# Reshaping a nanobody interface against an ABM domain protein

A glutamate stood out on one strand of the target, a charged residue in a site lined largely by alanine, leucine, valine and phenylalanine. The target was an ABM domain-containing protein from Pseudomonadota, and the binder was a nanobody. Every structure and binding outcome here came from computation, and nothing was measured.

Target sequence: MDDFYVLAVLYAKPGREAELREKLRAVVEPSRCDAGNLRYELFEQKDDPRRFVFVEHWENPAAQEAHHTQSEHIRRFQEDGSDAVERVELFYRMTLVS

Starting nanobody: QVQLQESGGGLVQPGGSLRLSCAASGFDTGEVMMSWVRQAPGEGREWVSSIFQYLDMAFYAKSVKGRFTIARDNVKNTLYLLMDSLKSDDTAVYYCAKYRGLRRDEFESWGQGTQVTVSS

Numbering ran sequentially along each chain, without an antibody scheme. The starting nanobody met the target mainly through its CDR2 loop, with further contacts from CDR3 and the framework. Each mutant was made from, and compared with, the incumbent, meaning the best design so far.

## Mutant 1: Y54F and M57I

Y54F removed the hydroxyl of binder Tyr54, which hydrogen-bonded to that glutamate, Glu56, and lay among target Ala8, Leu10, Phe54, His68 and Phe91. M57I replaced a CDR2 methionine touching target Leu10, Phe77 and Val85.

The mutant underperformed in silico. No reliable pose emerged, so the missing hydroxyl was only a plausible cause.

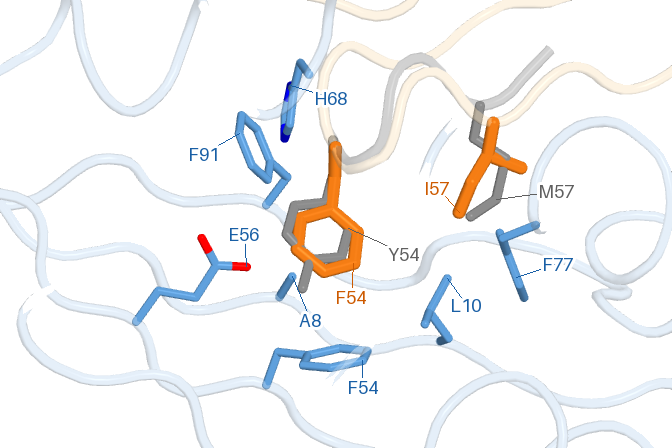
Y54F and M57I, with old side chains gray, new ones orange and target residues, including Glu56 and Phe77, blue. Each close-up shows one of several predicted models, with close polar atoms joined by dashes; the text counts only contacts that most of the models share.

## Mutant 2: F52K and D56L

In CDR2, Phe52 rested on target Val88 and became lysine, while Asp56 grazed target Gln78 and became leucine.

Together the changes were predicted to diminish binding sharply. The new contacts were uncertain, but a charge probably suited the nonpolar valine poorly.

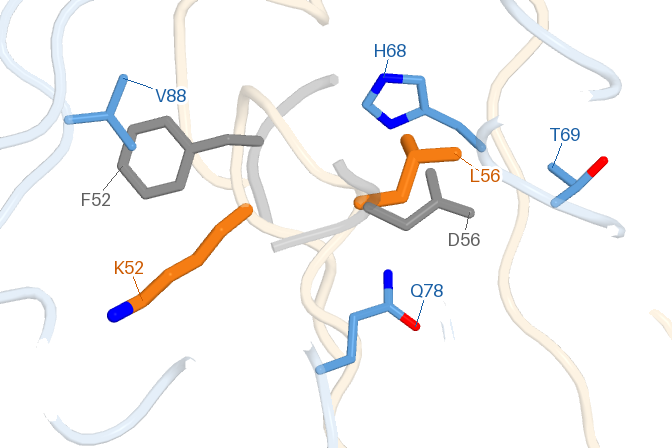
F52K and D56L with target His68, Thr69, Gln78 and Val88.

## Mutant 3: G30H and F59W

Both changes added bulk. Gly30 in CDR1 had only brushed target Phe91, whereas Phe59 in CDR2 lay against target Val85 and Val88.

This mutant was expected to be a weaker binder and could not be placed with confidence. Crowding or the loss of glycine's flexibility might have been responsible.

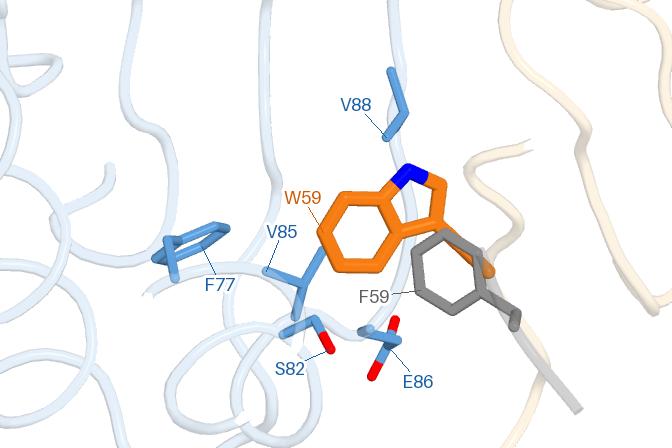
F59W with target Phe77, Val85 and Val88.

## Mutant 4: Y54L and D56S

Leucine replaced binder Tyr54, the partner of target Glu56, and serine replaced binder Asp56 at the edge of target Gln78.

The pair underperformed in silico, leaving the starting design as the incumbent. The pose was unresolved, although leucine's lack of a ring and hydroxyl offered a possible reason.

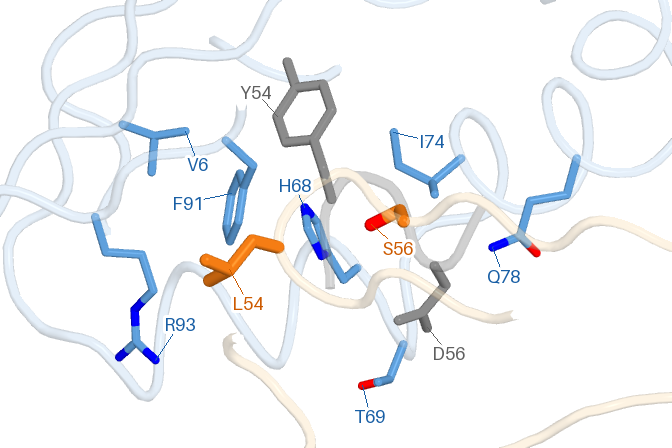
Y54L and D56S laid onto the earlier design's pose, with target His68, Gln78 and Phe91.

## Mutant 5: A58K

Ala58 in CDR2, which had no consistent contact with the target, became a long, positively charged lysine.

The change was predicted to boost binding, and this mutant became the incumbent. The lysine found no steady partner either, but binder Phe52 now touched target Phe91, and binder Asp56 settled against target Gln78. The benefit may have been indirect, through the seating of the loop.

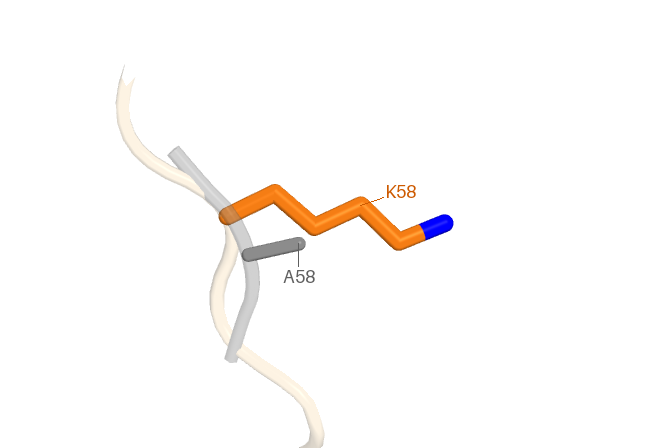
A58K, with no target residue close enough to be drawn.

## Mutant 6: L55I and D56E

Binder Leu55 leaned on target Phe77 and made backbone hydrogen bonds with target His68 and Gln78, all helical residues. It became isoleucine, while binder Asp56, against Gln78, lengthened to glutamate.

A much weaker binder was expected, and no dependable pose was found. Branching nearer the backbone may have disturbed the fit at position 55, though the longer acid could also have contributed.

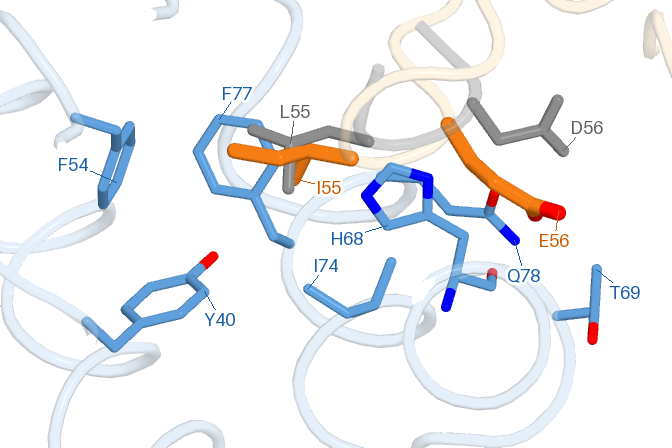
L55I and D56E with target His68, Phe77 and Gln78.

## Mutant 7: L55H and L102W

Histidine replaced binder Leu55 beside target Phe77. Tryptophan replaced Leu102 in CDR3, which touched target Val88 and Leu90.

In silico, the mutant underperformed by a wide margin, and its placement was unclear. A polar ring may have matched Phe77 poorly, or tryptophan may have been too large for the strand surface.

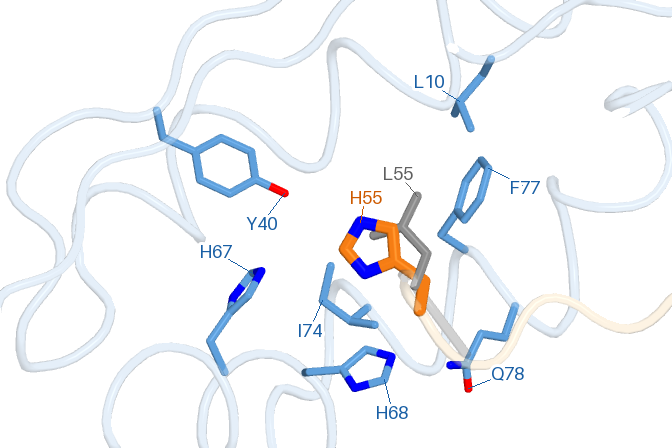
L55H with target Leu10, His68, Ile74 and Phe77.

## Mutant 8: Y54L

Binder Tyr54 alone was changed, to leucine. In the incumbent it hydrogen-bonded to target Glu56 and touched target Val6, Ala8, Leu10, Phe54, His68 and Phe91.

This single change was predicted to diminish binding greatly. Even without a trustworthy pose, the result suggested that the pocket needed more than a hydrophobic occupant.

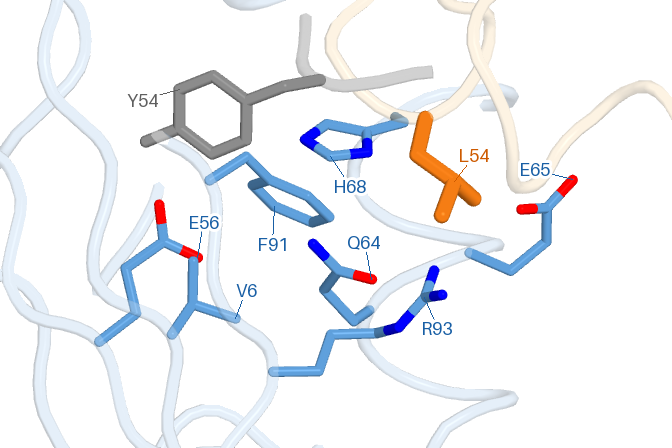
Y54L laid onto the earlier design's pose, with target Glu56, His68 and Phe91.

## Mutant 9: D56S and M57L

Binder Asp56, resting on target Gln78, became serine. Its neighbor Met57, which spanned target Leu10, Phe77, Val85 and Val88, became leucine.

The mutant outperformed the incumbent in silico and replaced it, carrying A58K along. Binder Ser56 kept the Gln78 contact and hydrogen-bonded to the backbone of target His68, while binder Leu57 lay on target Ser82 and Val85. Binder Gln53 and Leu55 gained packing against target Thr69 and His68, respectively, although Tyr54 lost target Leu10. A small hydroxyl-bearing residue plausibly suited the helix backbone better than a carboxylate, but neither change was tested alone.

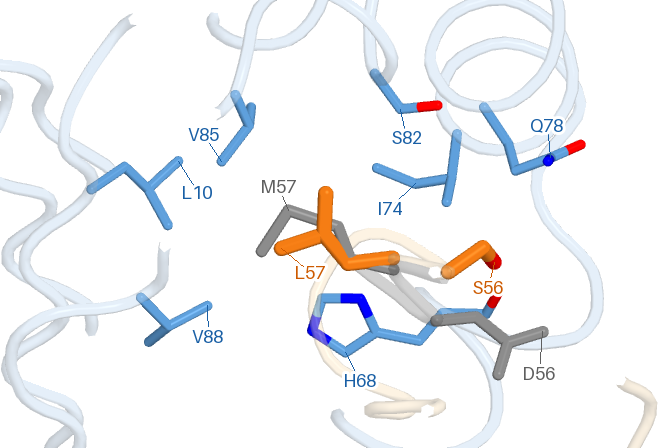
D56S and M57L with target His68, Gln78, Ser82 and Val85.

## Mutant 10: Y54G

Glycine removed the whole side chain of binder Tyr54, which had reached target Ala8, Phe54, Glu56, His68 and Phe91.

The result was expected to be a far weaker binder. The pose shifted, leaving Gly54 with only a backbone hydrogen bond to target His68. Binder Leu55 left His68 for target Ala8 and Val88, and binder Glu31 formed a salt bridge with target Arg93. These gains apparently could not replace the tyrosine.

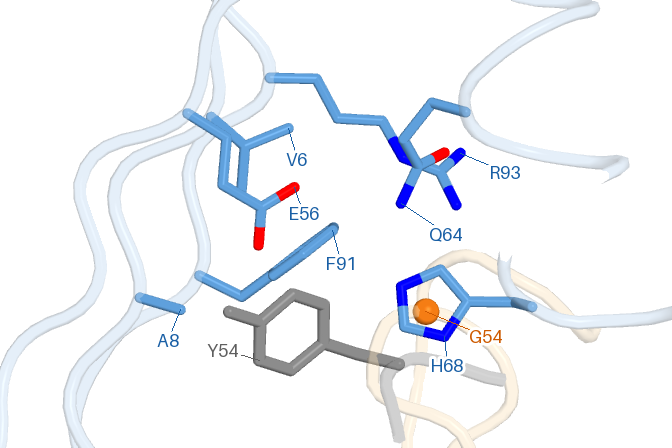
Y54G with target Ala8, Glu56, His68 and Phe91.

## Mutant 11: E31Y and Y54F

Glu31 in CDR1, in marginal contact with target Arg93, became tyrosine. Binder Tyr54, hydrogen-bonded to target Glu56, became phenylalanine.

The combination underperformed severely in silico. In a shifted pose, binder Tyr31 touched target Phe91 and hydrogen-bonded to Arg93, but the new phenylalanine lay against target Gln64 and Phe91, away from Glu56. Binder Leu55 also lost target Phe77. The hydroxyl had probably held the ring in place, although Tyr31 might itself have drawn the nanobody aside.

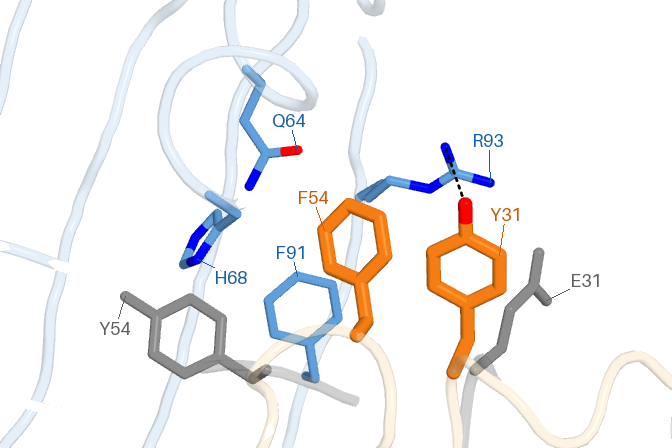
E31Y and Y54F, with the old binder laid onto the new pose beside target Gln64, Phe91 and Arg93.

## Mutant 12: Q53S and Y54L

Serine replaced binder Gln53, which touched target Thr69, and leucine replaced binder Tyr54 opposite target Glu56.

These changes were predicted to diminish binding. Binder Ser53 made a backbone hydrogen bond with target His68, and Leu54 found nonpolar partners in target Ala8, Leu10, Val88 and Phe91. That packing seemingly did not compensate for the lost bond to Glu56.

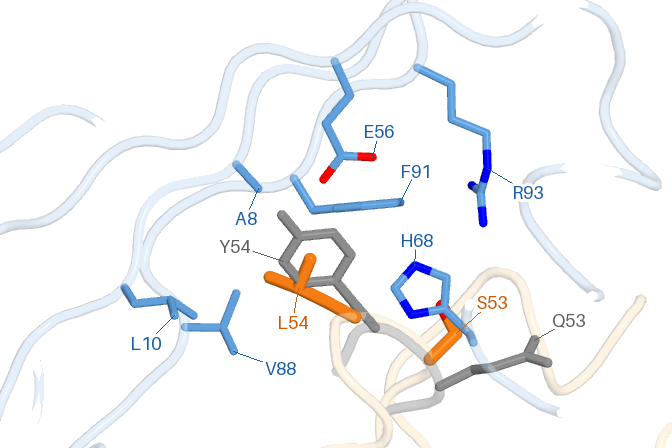
Q53S and Y54L with target Ala8, Leu10, Glu56 and His68.

## Mutant 13: Y99N and L102Y

In CDR3, Tyr99 had no lasting target contact and became asparagine. Leu102, lying across target Val88, Leu90 and Phe91, became tyrosine.

Expected to be a stronger binder, this mutant became the incumbent. Binder Tyr102 kept the leucine's partners and added target Glu89, while Asn99 made no steady contact. The ring may have covered the strand more fully, or Asn99 may have altered the loop indirectly.

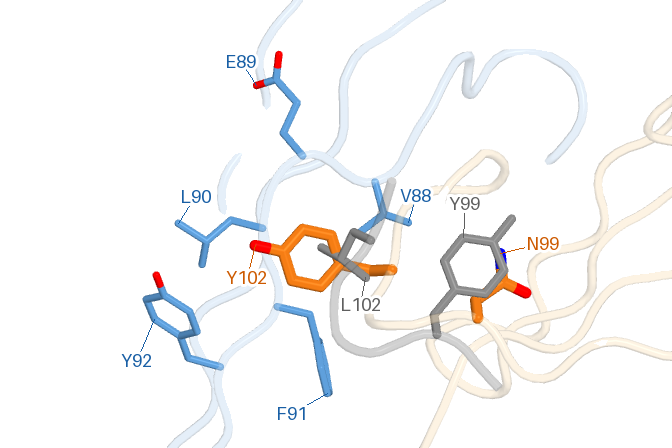
Y99N and L102Y with target Val88, Glu89, Leu90 and Phe91.

## Mutant 14: Y54L and L55G

Binder Tyr54, bonded to target Glu56, became leucine, and binder Leu55, against target His68 and Phe77, became glycine.

The mutant greatly underperformed in silico. Leu54 touched only target Glu65, Gly55 scarcely reached target Gln78, and binder Ser56 lost its hydrogen bond to target His68. Shrinking adjacent side chains probably removed the core of the interface.

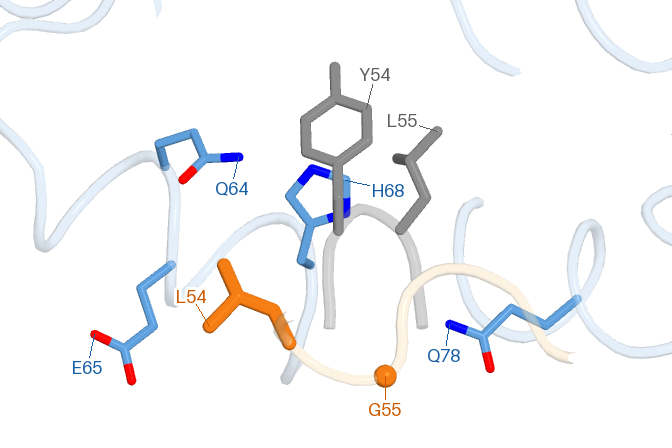
Y54L and L55G, with the old binder laid onto the new pose beside target Glu65, His68 and Gln78.

## Mutant 15: F52K

Lysine replaced binder Phe52, whose ring covered target Val88 and Phe91.

On its own, the change was predicted to diminish binding steeply. Lys52 kept Val88 but lost Phe91, and binder Ser56 lost its hold on target His68 and Gln78. Despite new contacts from binder Gln53 and Leu55, a flexible, charged chain appeared to be a poor substitute for a ring on this nonpolar patch.

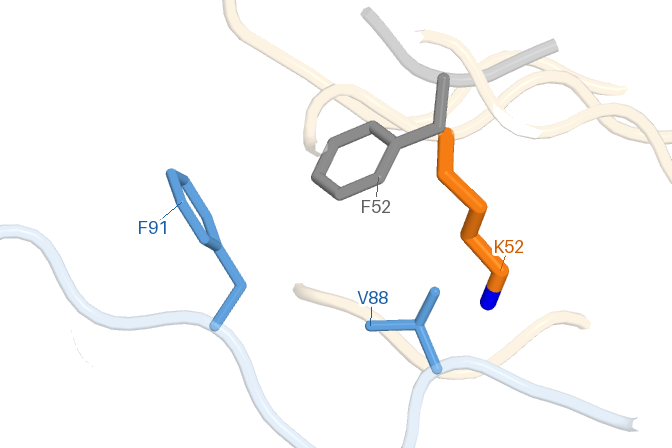
F52K with target Val88 and Phe91.

## Mutant 16: T29I and Y102L

Thr29 in CDR1, without a regular target partner, became isoleucine. Binder Tyr102, lying along target Val88 through Phe91, returned to leucine.

Predicted binding was essentially unchanged, and the incumbent stayed. Ile29 made no steady contact, and Leu102 gave up only target Glu89. Elsewhere, gains such as a salt bridge from binder Glu31 to target Arg93 accompanied losses at target Glu65 and Thr69. Tyrosine thus seemed dispensable at position 102, hinting that Y99N had contributed earlier, although T29I blurred the comparison.

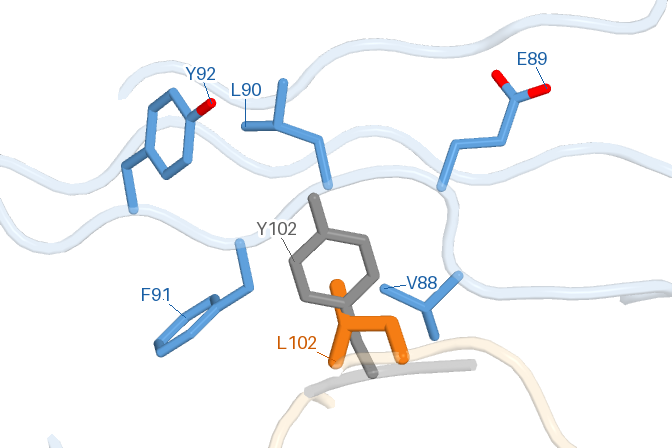
Y102L with target Val88, Glu89, Leu90 and Phe91.

## The final design

Mutant 13 was the best overall, carrying D56S, M57L, A58K, Y99N and L102Y. It was expected to be a far stronger binder than the start, and its interface was modelled with confidence.

Final nanobody: QVQLQESGGGLVQPGGSLRLSCAASGFDTGEVMMSWVRQAPGEGREWVSSIFQYLSLKFYAKSVKGRFTIARDNVKNTLYLLMDSLKSDDTAVYYCAKNRGYRRDEFESWGQGTQVTVSS

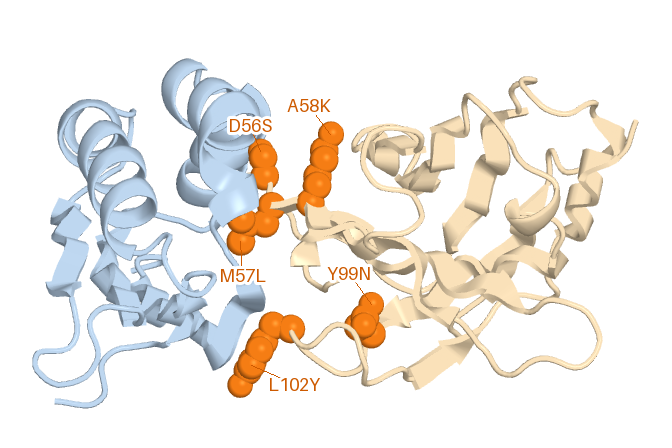
The whole final complex, with the target pale blue, the binder pale orange and side chains that differ from the start as orange spheres.

## What the target wanted from a binder

The predictions favored an interface carried by CDR2 and centered on binder Tyr54, with its ring among nonpolar residues and its hydroxyl paired with target Glu56. Every mutant with phenylalanine, leucine or glycine there underperformed in silico. The models also favored aromatic Phe52 against target Val88 and Phe91. Binder Leu55 against target Phe77 and binder Phe59 against target Val85 appeared worth keeping, although both were changed only alongside other positions.

Around this core, the predictions preferred binder Ser56 and Leu57 as a pair, with the serine bonded to the target's helix backbone, and Lys58, which touched target Gln78 in the final model. In CDR3, with Asn99 present, either leucine or tyrosine at position 102 served to cover the target strand.

The predictions argued most clearly against replacing binder Tyr54 or putting lysine at position 52. On the weaker evidence of paired changes, they also disfavored isoleucine, histidine or glycine at position 55, leucine or glutamate at 56, and tryptophan at 59 or 102.